# Designing a minibinder against a short-chain dehydrogenase: a walk through the mutations

Target, a short-chain dehydrogenase: MTQGRIGAGTRAAVIGASGGIGGALATLLAARGAEVLCFSRSGAAPQGMTAARLDVTDEASIAAAAEGAGTLDLVIVATGALHGATLAPEKDMRALNADRLIESFRVNAVGPALVAKHFLPLLRRHAPTVFACLSARVGSIGDNRVGGWHGYRASKAALNMLLKTLAIETARKRPQAVILALQPGTVDTALSKPFQGAVKPEHLFTPDQAAAHLLDVIEKATPDCSGALFDWRGERLPY

Starting binder, a 78-residue minibinder: SEDEELVLEILQDIFAGNEKKGEFEDEEQAMEFFQFLYNISKRNGKLPKKALEEFFKDSPEELEKFLKHYENFVKWWE

The predicted pose of the binder on its target:
């Protein structure tokens, strides 16, 4: 990846590429001339794109995907994205459940961290590179005002901490690598909730718009911001 | 009441600086506040109307839109 521009000569991996923001990211990267490796739990990808299976809850599948990928300039983990099926947040502390908490951490924090374990070594050693995960504003401890969503909030905060810790470690051997947590905004999908109209209209995005915003943040990122949590505007959010 | 004061305080905080009252930054913010409001309403057996009317006193049309979205949340949530 060249400083400030993604295009021809860029080799990118997109995990969670079967649809939504991940699919849009993969398509946009390819349209800019990047070589894109798509990964998803099912092995599906946007039409005409090379795809392989990767389930973030199955480390063997992560390791296998990494073995086949080769040297990379950009890795984006777009898993755990918008509008899951029927998962309901905890209504209060009486709903805390150990297995559900563990599952939230497994999918939202452990999975992306294990992707980092296997994919960070693939980053080109002597050039600007980026490893980015989709995160969430509600994972910010400093911005938590109303509470609730115990497992989800905690799992995203754990992701932010893991990415920060990995960023510090990675900087020692790859000083040009940038590790990012990215908040994509609200993306309008077929699974949109019936109260989505309460969101500022200018903060509702199509998947294509969200992808463009995130790639702009990635292109502008520099090593001094490695480990940061950014929103789609490129504004730094408190941890 | 204590809950009414808390609701008003949070409304003032999360919508500070907004051109239109009751428009959330993102879907997560909307969902988290509506859950909070729902839990308070269930605990008290009623919506905290005084806090809502005070916050929206100069914007009754925005209160009406806000309550419609909250009603849509409740139907979905329950």
């Amino acid at each position: 990846m060249t400083q400030g521009r993604i295009g021809a000569g860029t080799r990118a991996a997109v995990i969670g590429a079967s649809g939504g923001i991940g699919g849009a990211l993969a398509t946009l990267l390819a349209a800019r001339g990047a070589e894109v490796l798509c990964f998803s739990r099912s092995g599906a990808a946007p039409q005409g794109m090379t795809a392989a299976r990767l389930d973030v809850t199955d480390e063997a599948s992560i390791a296998a995907a990494a073995e086949g990928a080769g040297t990379l300039d950009l890795v984006i983990v777009a898993t755990g994205a918008l509008h899951g099926a029927t998962l309901a947040p905890e209504k209060d502390m009486r709903a805390l459940n150990a297995d559900r908490l563990i599952e939230s951490f497994r999918v939202n924090a452990v999975g992306p961290a294990l992707v980092a374990k296997h994919f960070l070594p693939l980053l080109r050693r002597h050039a600007p590179t980026v490893f980015a995960c989709l995160s969430a504003r509600v994972g910010s401890i400093g911005d938590n005002r109303v509470g609730g969503w115990h497992g989800y909030r905690a799992s995203k905060a754990a992701l932010n901490m893991l990415l920060k810790t990995l960023a510090i470690e990675t900087a020692r051997k790859r000083p040009q690598a940038v590790i990012l947590a990215l908040q994509p905004g609200t993306v309008d999908t077929a699974l949109s909730k019936p109260f989505q109209g309460a969101v500022k209209p200018e903060h509702l995005f199509t998947p294509d718009q969200a992808a463009a915003h995130l790639l702009d943040v990635i292109e502008k990122a520099t090593p001094d911001c490695s480990g940061a949590l950014f929103d789609w505007r490129g504004e730094r959010l408190p941890y | 009441s204590e809950d009414e004061e808390l609701v008003l305080e949070i409304l003032q905080d999360i919508f500070a600086g907004n051109e239109k009252k009751g428009e959330f930054e993102d879907e997560e913010q909307a969902m988290e506040f509506f859950q909070f409001l729902y839990n308070i309403s269930k605990r008290n057996g009623k919506l905290p109307k005084k806090a809502l009317e005070e916050f929206f006193k100069d914007s009754p049309e925005e209160l009406e839109k806000f309550l419609k979205h909250y009603e849509n949340f409740v139907k979905w949530w329950e």

Short-chain dehydrogenases are a large family of enzymes that use NAD(H) or NADP(H) to oxidize or reduce small molecules. The structures and effects described here are computed, not measured: they are plausible predictions from a structural model that no experiment has checked.

The site on the target mixed two kinds of surface. One was positively charged, with R137, R145, R153, K193, K200 and R233. The other was apolar or aromatic, with V138, V146, W149, P194, F195 and A198. The loop residues P89, E90 and K91 lay at one edge.

The starting binder met this surface with helix 1, the loop before helix 2, helix 2 itself and helix 4. In helix 1, D13 formed a salt bridge with the target's R145. In the loop, E25 paired with K200 and D26 with R137. Along helix 2, M31 and F34 packed on F195, while E32 formed salt bridges with R137 and R153. In helix 4, F73 and W76 also packed on F195, and W77 covered P89 and K91.

Each round below tested one or more mutations on the current lead, meaning the best design so far. A design that ranked better became the new lead; otherwise the lead stayed as it was.

## Round 1: D26Q

The first mutation, D26Q, replaced an acidic residue in the binder's loop just before helix 2. The result was a poorer predicted binder, and the starting design remained the current lead.

D26 had formed a salt bridge with the target's R137 and a hydrogen bond to Q183. Q26 kept the bond to Q183 but lost the salt bridge. Glutamine is polar but uncharged, so the likely cause was the loss of charge attraction to R137. New packing of the binder's E32 on V138 did not make up for it.

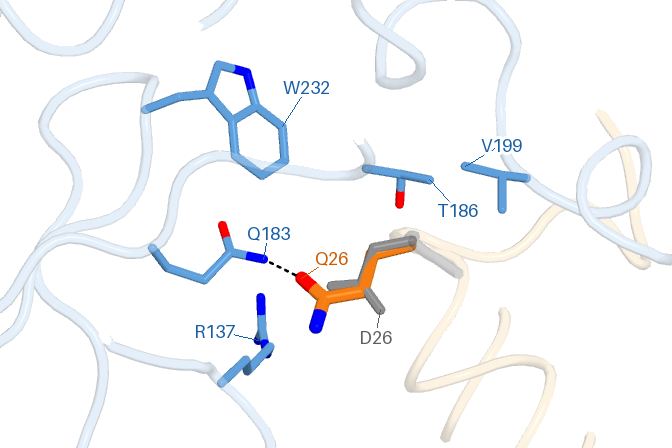
Close-up of D26Q, with the old side chain in gray, the new one in orange and target residues including R137 and Q183 in blue. In every panel, a dashed line is a polar contact in that particular model; only those that persist from model to model count as bonds in the text.

## Round 2: E25M/D26G/Q29M

This round changed two neighboring loop residues and one residue in the first turns of helix 2: E25M/D26G/Q29M. Together they were predicted to be very harmful, and the lead did not change.

Before the change, E25 formed a salt bridge with K200 and hydrogen-bonded to H203 through both its side chain and its backbone. D26 held R137 and Q183, and Q29 packed on R137. Afterward, the model could not place any of the three new residues reliably against the target. The set removed two negative charges from a positively charged region, which probably hurt, but the round cannot show how much each mutation contributed.

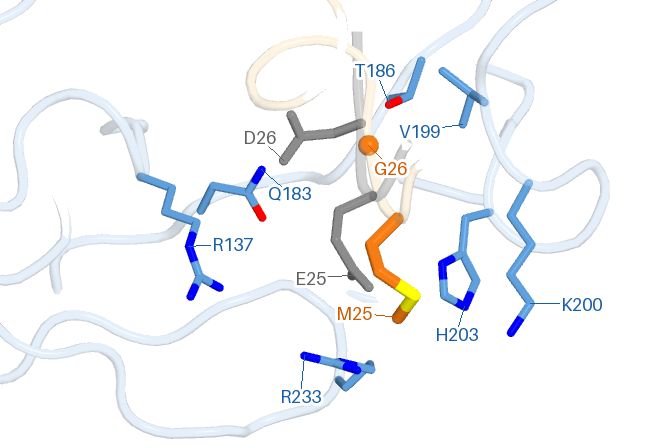
Close-up of E25M and D26G, with target residues including R137, Q183, K200 and H203.

## Round 3: E32S

E32S shortened a charged side chain in the middle of helix 2, facing the target. Predicted binding was stronger, so the design carrying S32 became the current lead.

On paper the change looked like a loss. E32 had formed salt bridges with R137 and R153 and packed on V146, whereas S32 made only a hydrogen bond to R153. The binder's Q35 also lost its hydrogen bond to W149. The contacts therefore do not explain the gain. One possible inference is that a full charge was costly beside apolar neighbors such as V138 and V146, and that a small polar side chain avoided that cost.

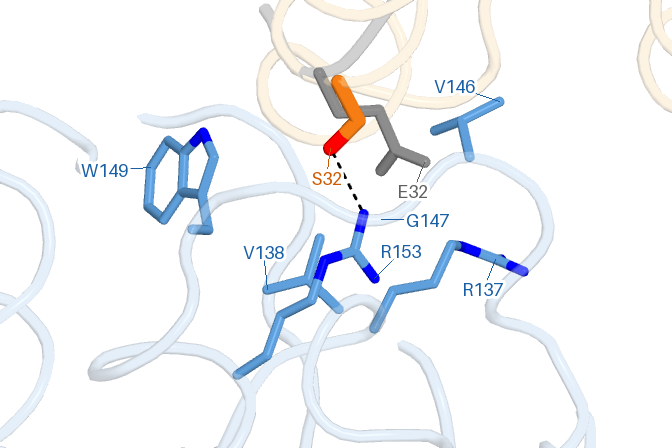
Close-up of E32S, with target residues including R137, V146, W149 and R153.

## Round 4: M31G

M31G removed a whole side chain from helix 2, next to the newly placed S32. This mutation was expected to enhance affinity, and G31 was carried forward in the new lead.

M31 had packed on P89, W149 and F195; G31 only grazed the last two. Around it, E27 gained packing on F195, S32 on W149 and E25 on R137. Other contacts disappeared, including I10 packing on V146 and the salt bridges from E25 to R233 and from D26 to R137. Glycine usually makes a helix less stable, so the gain is surprising, and the contact changes do not settle it. Relief of crowding near W149 and F195 is a possible reason, but only a tentative one.

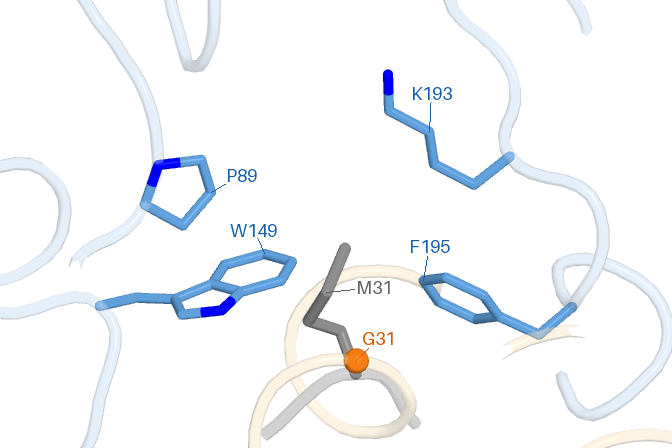
Close-up of M31G, with target residues P89, W149, K193 and F195.

## Round 5: E27D

E27D kept the negative charge at the start of helix 2 but made the side chain shorter. It gave a poorer predicted binder, so E27 stayed.

E27's side chain had hydrogen-bonded to the backbone of K193 and to Q196, and it had packed on T186, K193 and F195. D27 lost its contacts with K193 and Q196, though it gained a side-chain hydrogen bond to T186. The backbone hydrogen bond to T186 survived. Since the charge was the same, the shorter reach is the likeliest reason. Helix 4 also shifted slightly: N72 lost its bond to the backbone of P194, and W76 its packing on K193.

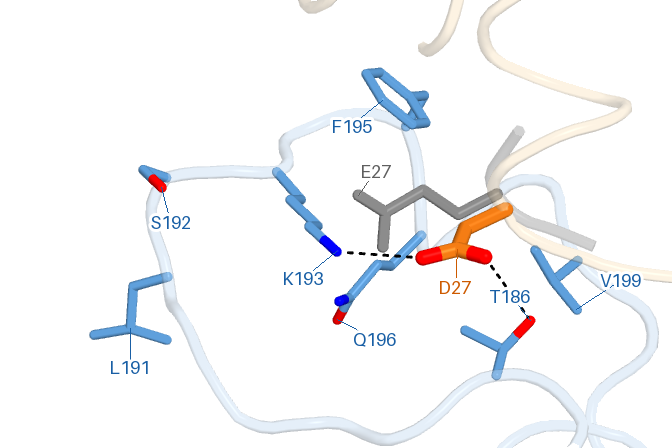
Close-up of E27D, with target residues including T186, K193, F195 and Q196.

## Round 6: E28D

The same kind of shortening was tried one residue along helix 2, as E28D. Here the mutation was predicted to be harmless, with no real change in either direction, and the lead was kept.

E28 packed on V138, W149 and Y152 and hydrogen-bonded to Y152. D28 still packed on V138 and W149 but no longer touched Y152. The contact with Y152 therefore seems to have added little to predicted binding.

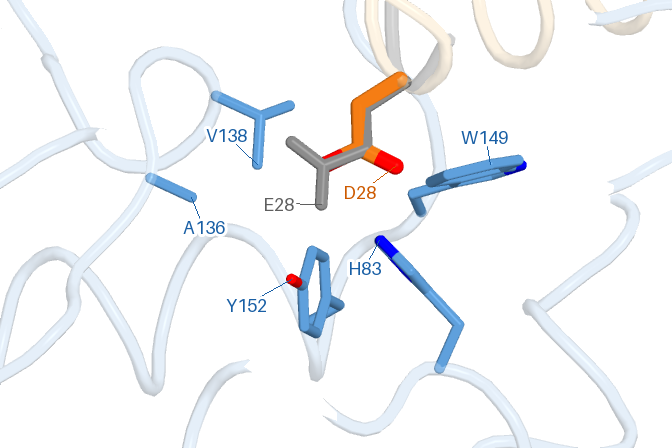
Close-up of E28D, with target residues including V138, W149 and Y152.

## Round 7: A30Y

A30Y put a large aromatic ring in place of a small side chain on the face of helix 2 that met F195. The mutation was expected to reduce affinity severely, and A30 was retained.

A30 had packed on F195. Y30 did too, and it added A198. Even the salt bridges from E25 to R233 and from D26 to R137 returned, while D13 and E25 lost packing on R145 and R137. More contact clearly did not mean a better prediction. The likeliest reason is size: there seemed to be little room for a ring at this point.

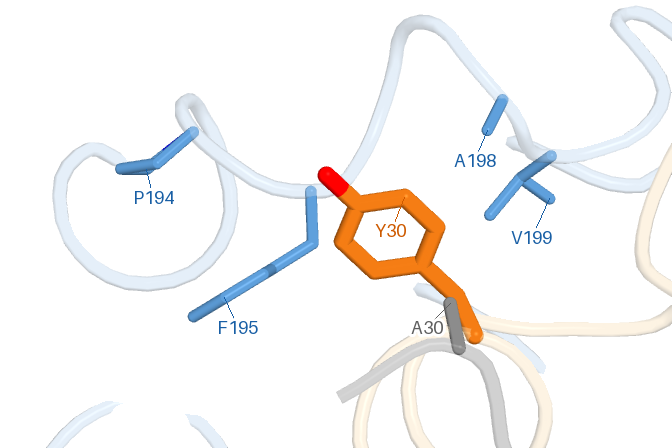
Close-up of A30Y, with target residues including P194, F195 and A198.

## Round 8: N72D

In helix 4, N72D exchanged a neutral side chain for a charged one of nearly the same size. Predicted binding was essentially unchanged, and N72 remained in the lead.

N72's side chain had hydrogen-bonded to the backbone of P194 and packed on the same residue. D72 lost the hydrogen bond but kept the packing and extended it to F195. With the shape nearly the same, the preserved packing may have been enough to hold the prediction steady.

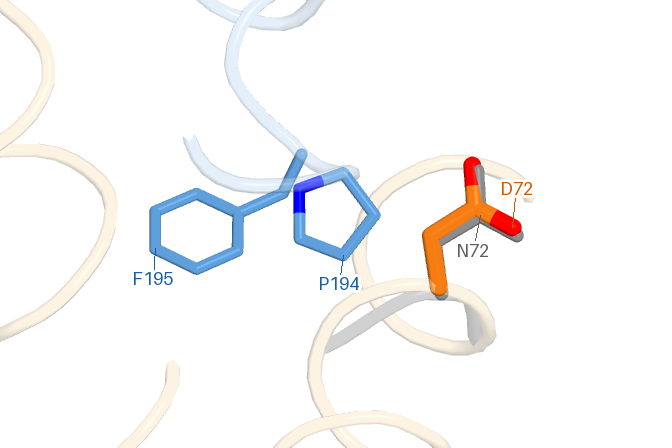
Close-up of N72D, with target residues P194 and F195.

## Round 9: D13S/F33I/Q35E

This round combined one mutation in helix 1 with two in helix 2: D13S/F33I/Q35E. Predicted binding was weaker for the set, which was not adopted.

S13 replaced D13's salt bridge with R145 by a hydrogen bond. I33 packed on V146 just as F33 had. E35 kept the hydrogen bond to W149 but lost Q35's bonds to the backbone of E90 and K91, along with its packing on K91. Losing the charge pair at R145 is a reasonable suspect, but the mutations were never separated, so none can be blamed alone.

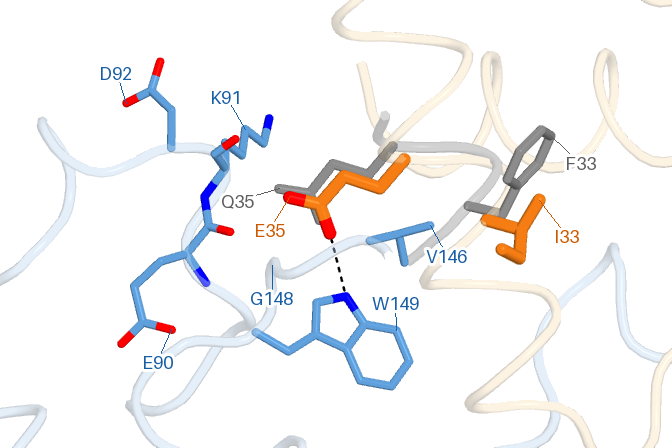
Close-up of F33I and Q35E, with target residues including E90, K91, V146 and W149.

## Round 10: E28W

E28W returned to a position already tested with aspartate, this time with a much larger aromatic side chain. It made a poorer predicted binder, and E28 stayed in place.

W28 packed on V138, W149 and Y152, as E28 had, but lost the hydrogen bond to Y152. That loss is unlikely to be the cause, because D28 lost the same bond at no predicted cost. Bulk is the better suspect. Neighboring contacts also moved: S32 gave up W149 for V146 and the backbone of G147, and E27 lost its packing on K193.

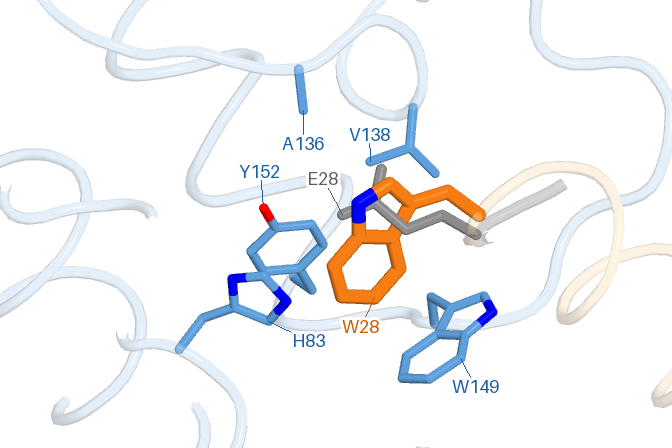
Close-up of E28W, with target residues including V138, W149 and Y152.

## Round 11: S32T

S32T added a single methyl group at the helix 2 position where serine had replaced glutamate. The model saw no meaningful difference, so S32 was kept.

T32 still packed on W149 but lost the hydrogen bond to R153. Elsewhere, contacts were traded: I10 regained V146 and W77 touched E90, while E25 and E27 lost packing on R137 and F195. Serine and threonine are both small, uncharged and polar, which fits their similar predictions.

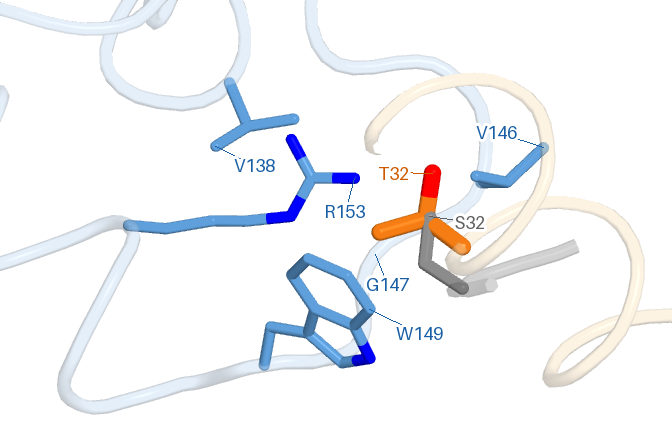
Close-up of S32T, with target residues including V146, W149 and R153.

## Round 12: L6F/I14Y/Q35S

Two mutations in helix 1 and one in helix 2 were made together: L6F/I14Y/Q35S. The combination was a better predicted binder, and all three were carried into the new lead.

L6 had made no lasting contact, while F6 lightly touched R145. I14 had packed on R145, and Y14 did the same. S35 gave up Q35's hydrogen bonds to W149 and to the backbone of E90 and K91, but packed on W149. Nearby in helix 1, E9 gained a salt bridge with R145, and I10 packed on R145 and V146. Aromatic rings often sit well against arginine, so the helix 1 changes may have helped, but nothing here separates them from Q35S.

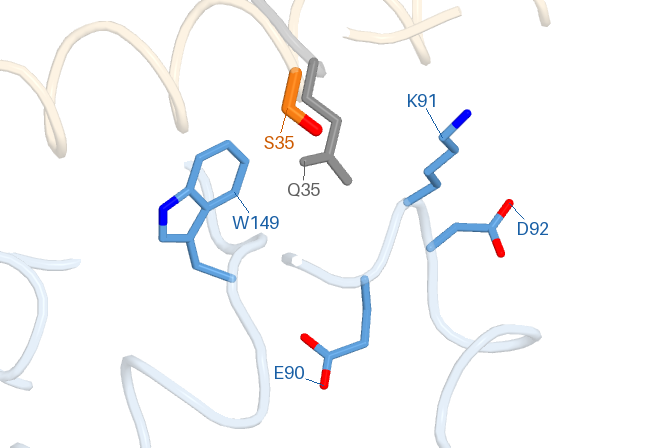
Close-up of Q35S, with target residues E90, K91, D92 and W149.

## Round 13: A30V

A30V tried a more modest enlargement at the helix 2 position facing F195. Even this was predicted to be harmful, and the alanine stayed.

V30 packed on both F195 and A198, where A30 had reached only F195. At the same time, Y14 lost its packing on R145, and E25 lost its packing and salt bridge with R137. As with tyrosine, extra contact came with a poorer prediction, again consistent with a lack of space.

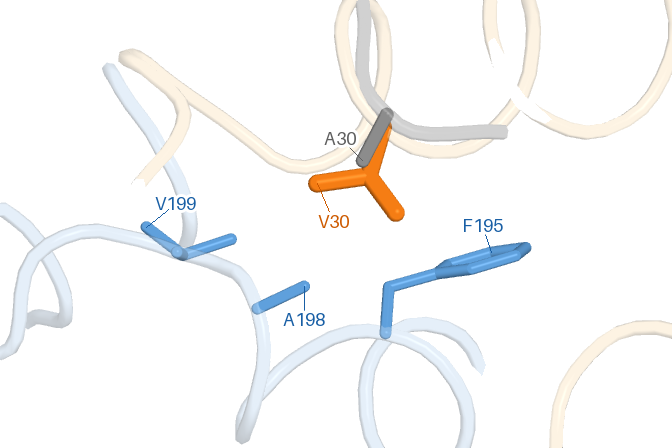
Close-up of A30V, with target residues F195, A198 and V199.

## Round 14: N18S

N18S changed a polar residue in the loop after helix 1 into a smaller polar one. The effect on predicted affinity was negligible, and N18 was left alone.

In the current lead, N18 only brushed against K200, and S18 did the same. With so little contact at stake, a neutral result is easy to accept.

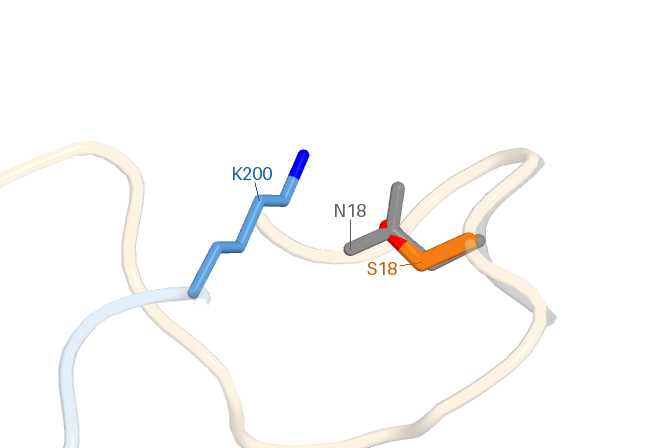
Close-up of N18S, with the target residue K200.

## Round 15: E23Q

Also in the binder's loop region, E23Q removed a negative charge while nearly preserving size and shape. It was predicted to be harmless but no improvement, so the lead was unchanged.

E23 packed on K200 but also lay near the like-charged E202. Q23 kept the packing and ended the repulsion. A neutral side chain would also be less attracted to K200, so the two effects may have canceled out.

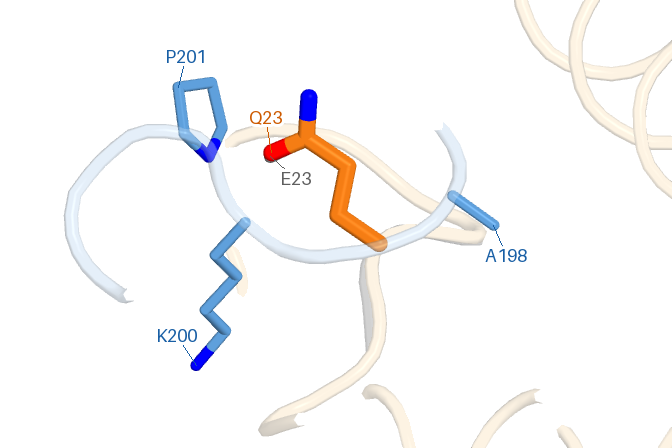
Close-up of E23Q, with target residues A198, K200 and P201.

## Round 16: E23D/A30H/F34L

The set E23D/A30H/F34L altered one loop residue and two on helix 2. Predicted binding was much weaker, and the lead from round 12 stood.

D23 still packed on K200. H30 gained a hydrogen bond to the backbone of F195 and packed on F195, G197 and A198. F34 had packed on F195 and A198, but L34 made no lasting contact with the target. Losing that aromatic packing probably hurt, and larger residues at position 30 had already fared poorly alone, yet this round cannot divide the damage among its mutations.

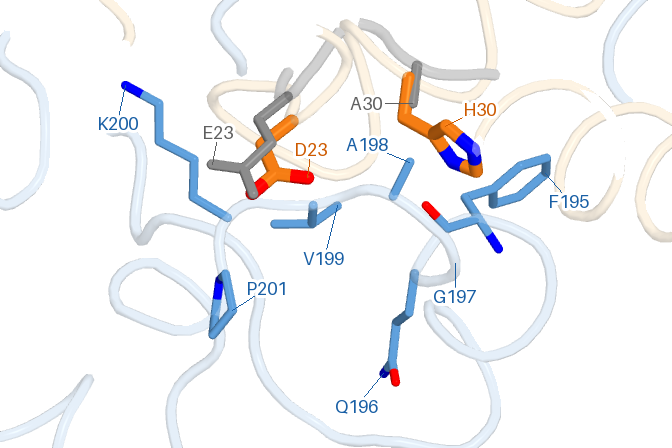
Close-up of E23D and A30H, with target residues including F195, G197, A198 and K200.

## The final design

The best design overall was the lead from round 12, which differed from the start by L6F, I14Y, M31G, E32S and Q35S. It was predicted to be a far better binder than the starting design.

Final binder: SEDEEFVLEILQDYFAGNEKKGEFEDEEQAGSFFSFLYNISKRNGKLPKKALEEFFKDSPEELEKFLKHYENFVKWWE

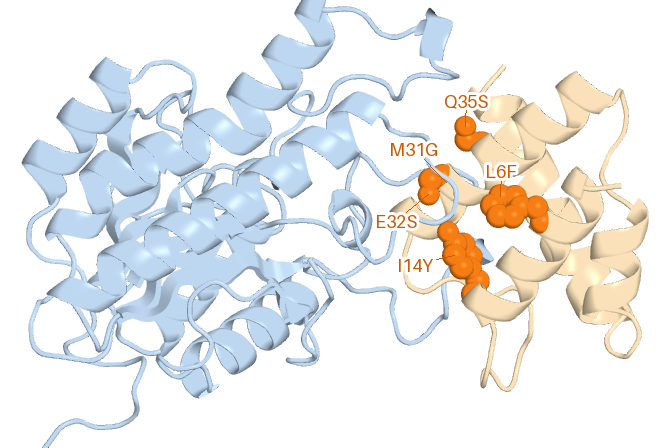
The whole final complex, with the target in pale blue, the binder in pale orange and the side chains that differ from the start (L6F, I14Y, M31G, E32S, Q35S) as orange spheres.

## What this target wants from a binder

The predictions favor acidic side chains where the binder's loop meets R137, K200 and R233. D26 is the clearest case, since its neutral substitute, Q26, ranked worse. E25 made similar contacts but was changed only alongside other residues. At position 27, charge alone was not enough: glutamate's longer reach toward K193 and Q196 was favored over aspartate.

Charge was not favored everywhere. At position 32, near V146 and W149, serine outranked glutamate despite losing salt bridges, and threonine matched serine. A small, uncharged polar residue is the predicted choice there.

Facing F195, position 30 should stay small. Valine and tyrosine both ranked worse than alanine although they touched more of the target, and histidine appeared only in a set that failed badly. Glycine at position 31 was also favored over methionine, for reasons the contacts leave open. At position 28, glutamate and aspartate were equivalent, while tryptophan was worse.

Some lessons remain provisional. Aromatic residues at positions 6 and 14, near R145, came with a gain shared with Q35S. D13 and F34 are sensible to keep, for their contacts with R145 and with F195 and A198, but each was tested only in combination. F73, W76 and W77 supply much of the aromatic packing from helix 4 and were never varied.

Positions 18, 23 and 72 tolerated the single mutations tried, so they appear to offer freedom more than gain. The main things to avoid are neutralizing D26, shortening E27 and adding bulk at positions 28 and 30. The broader lesson is that counting contacts was a poor guide here: the predictions rewarded side chains that suited their surroundings, and sometimes that meant a smaller one.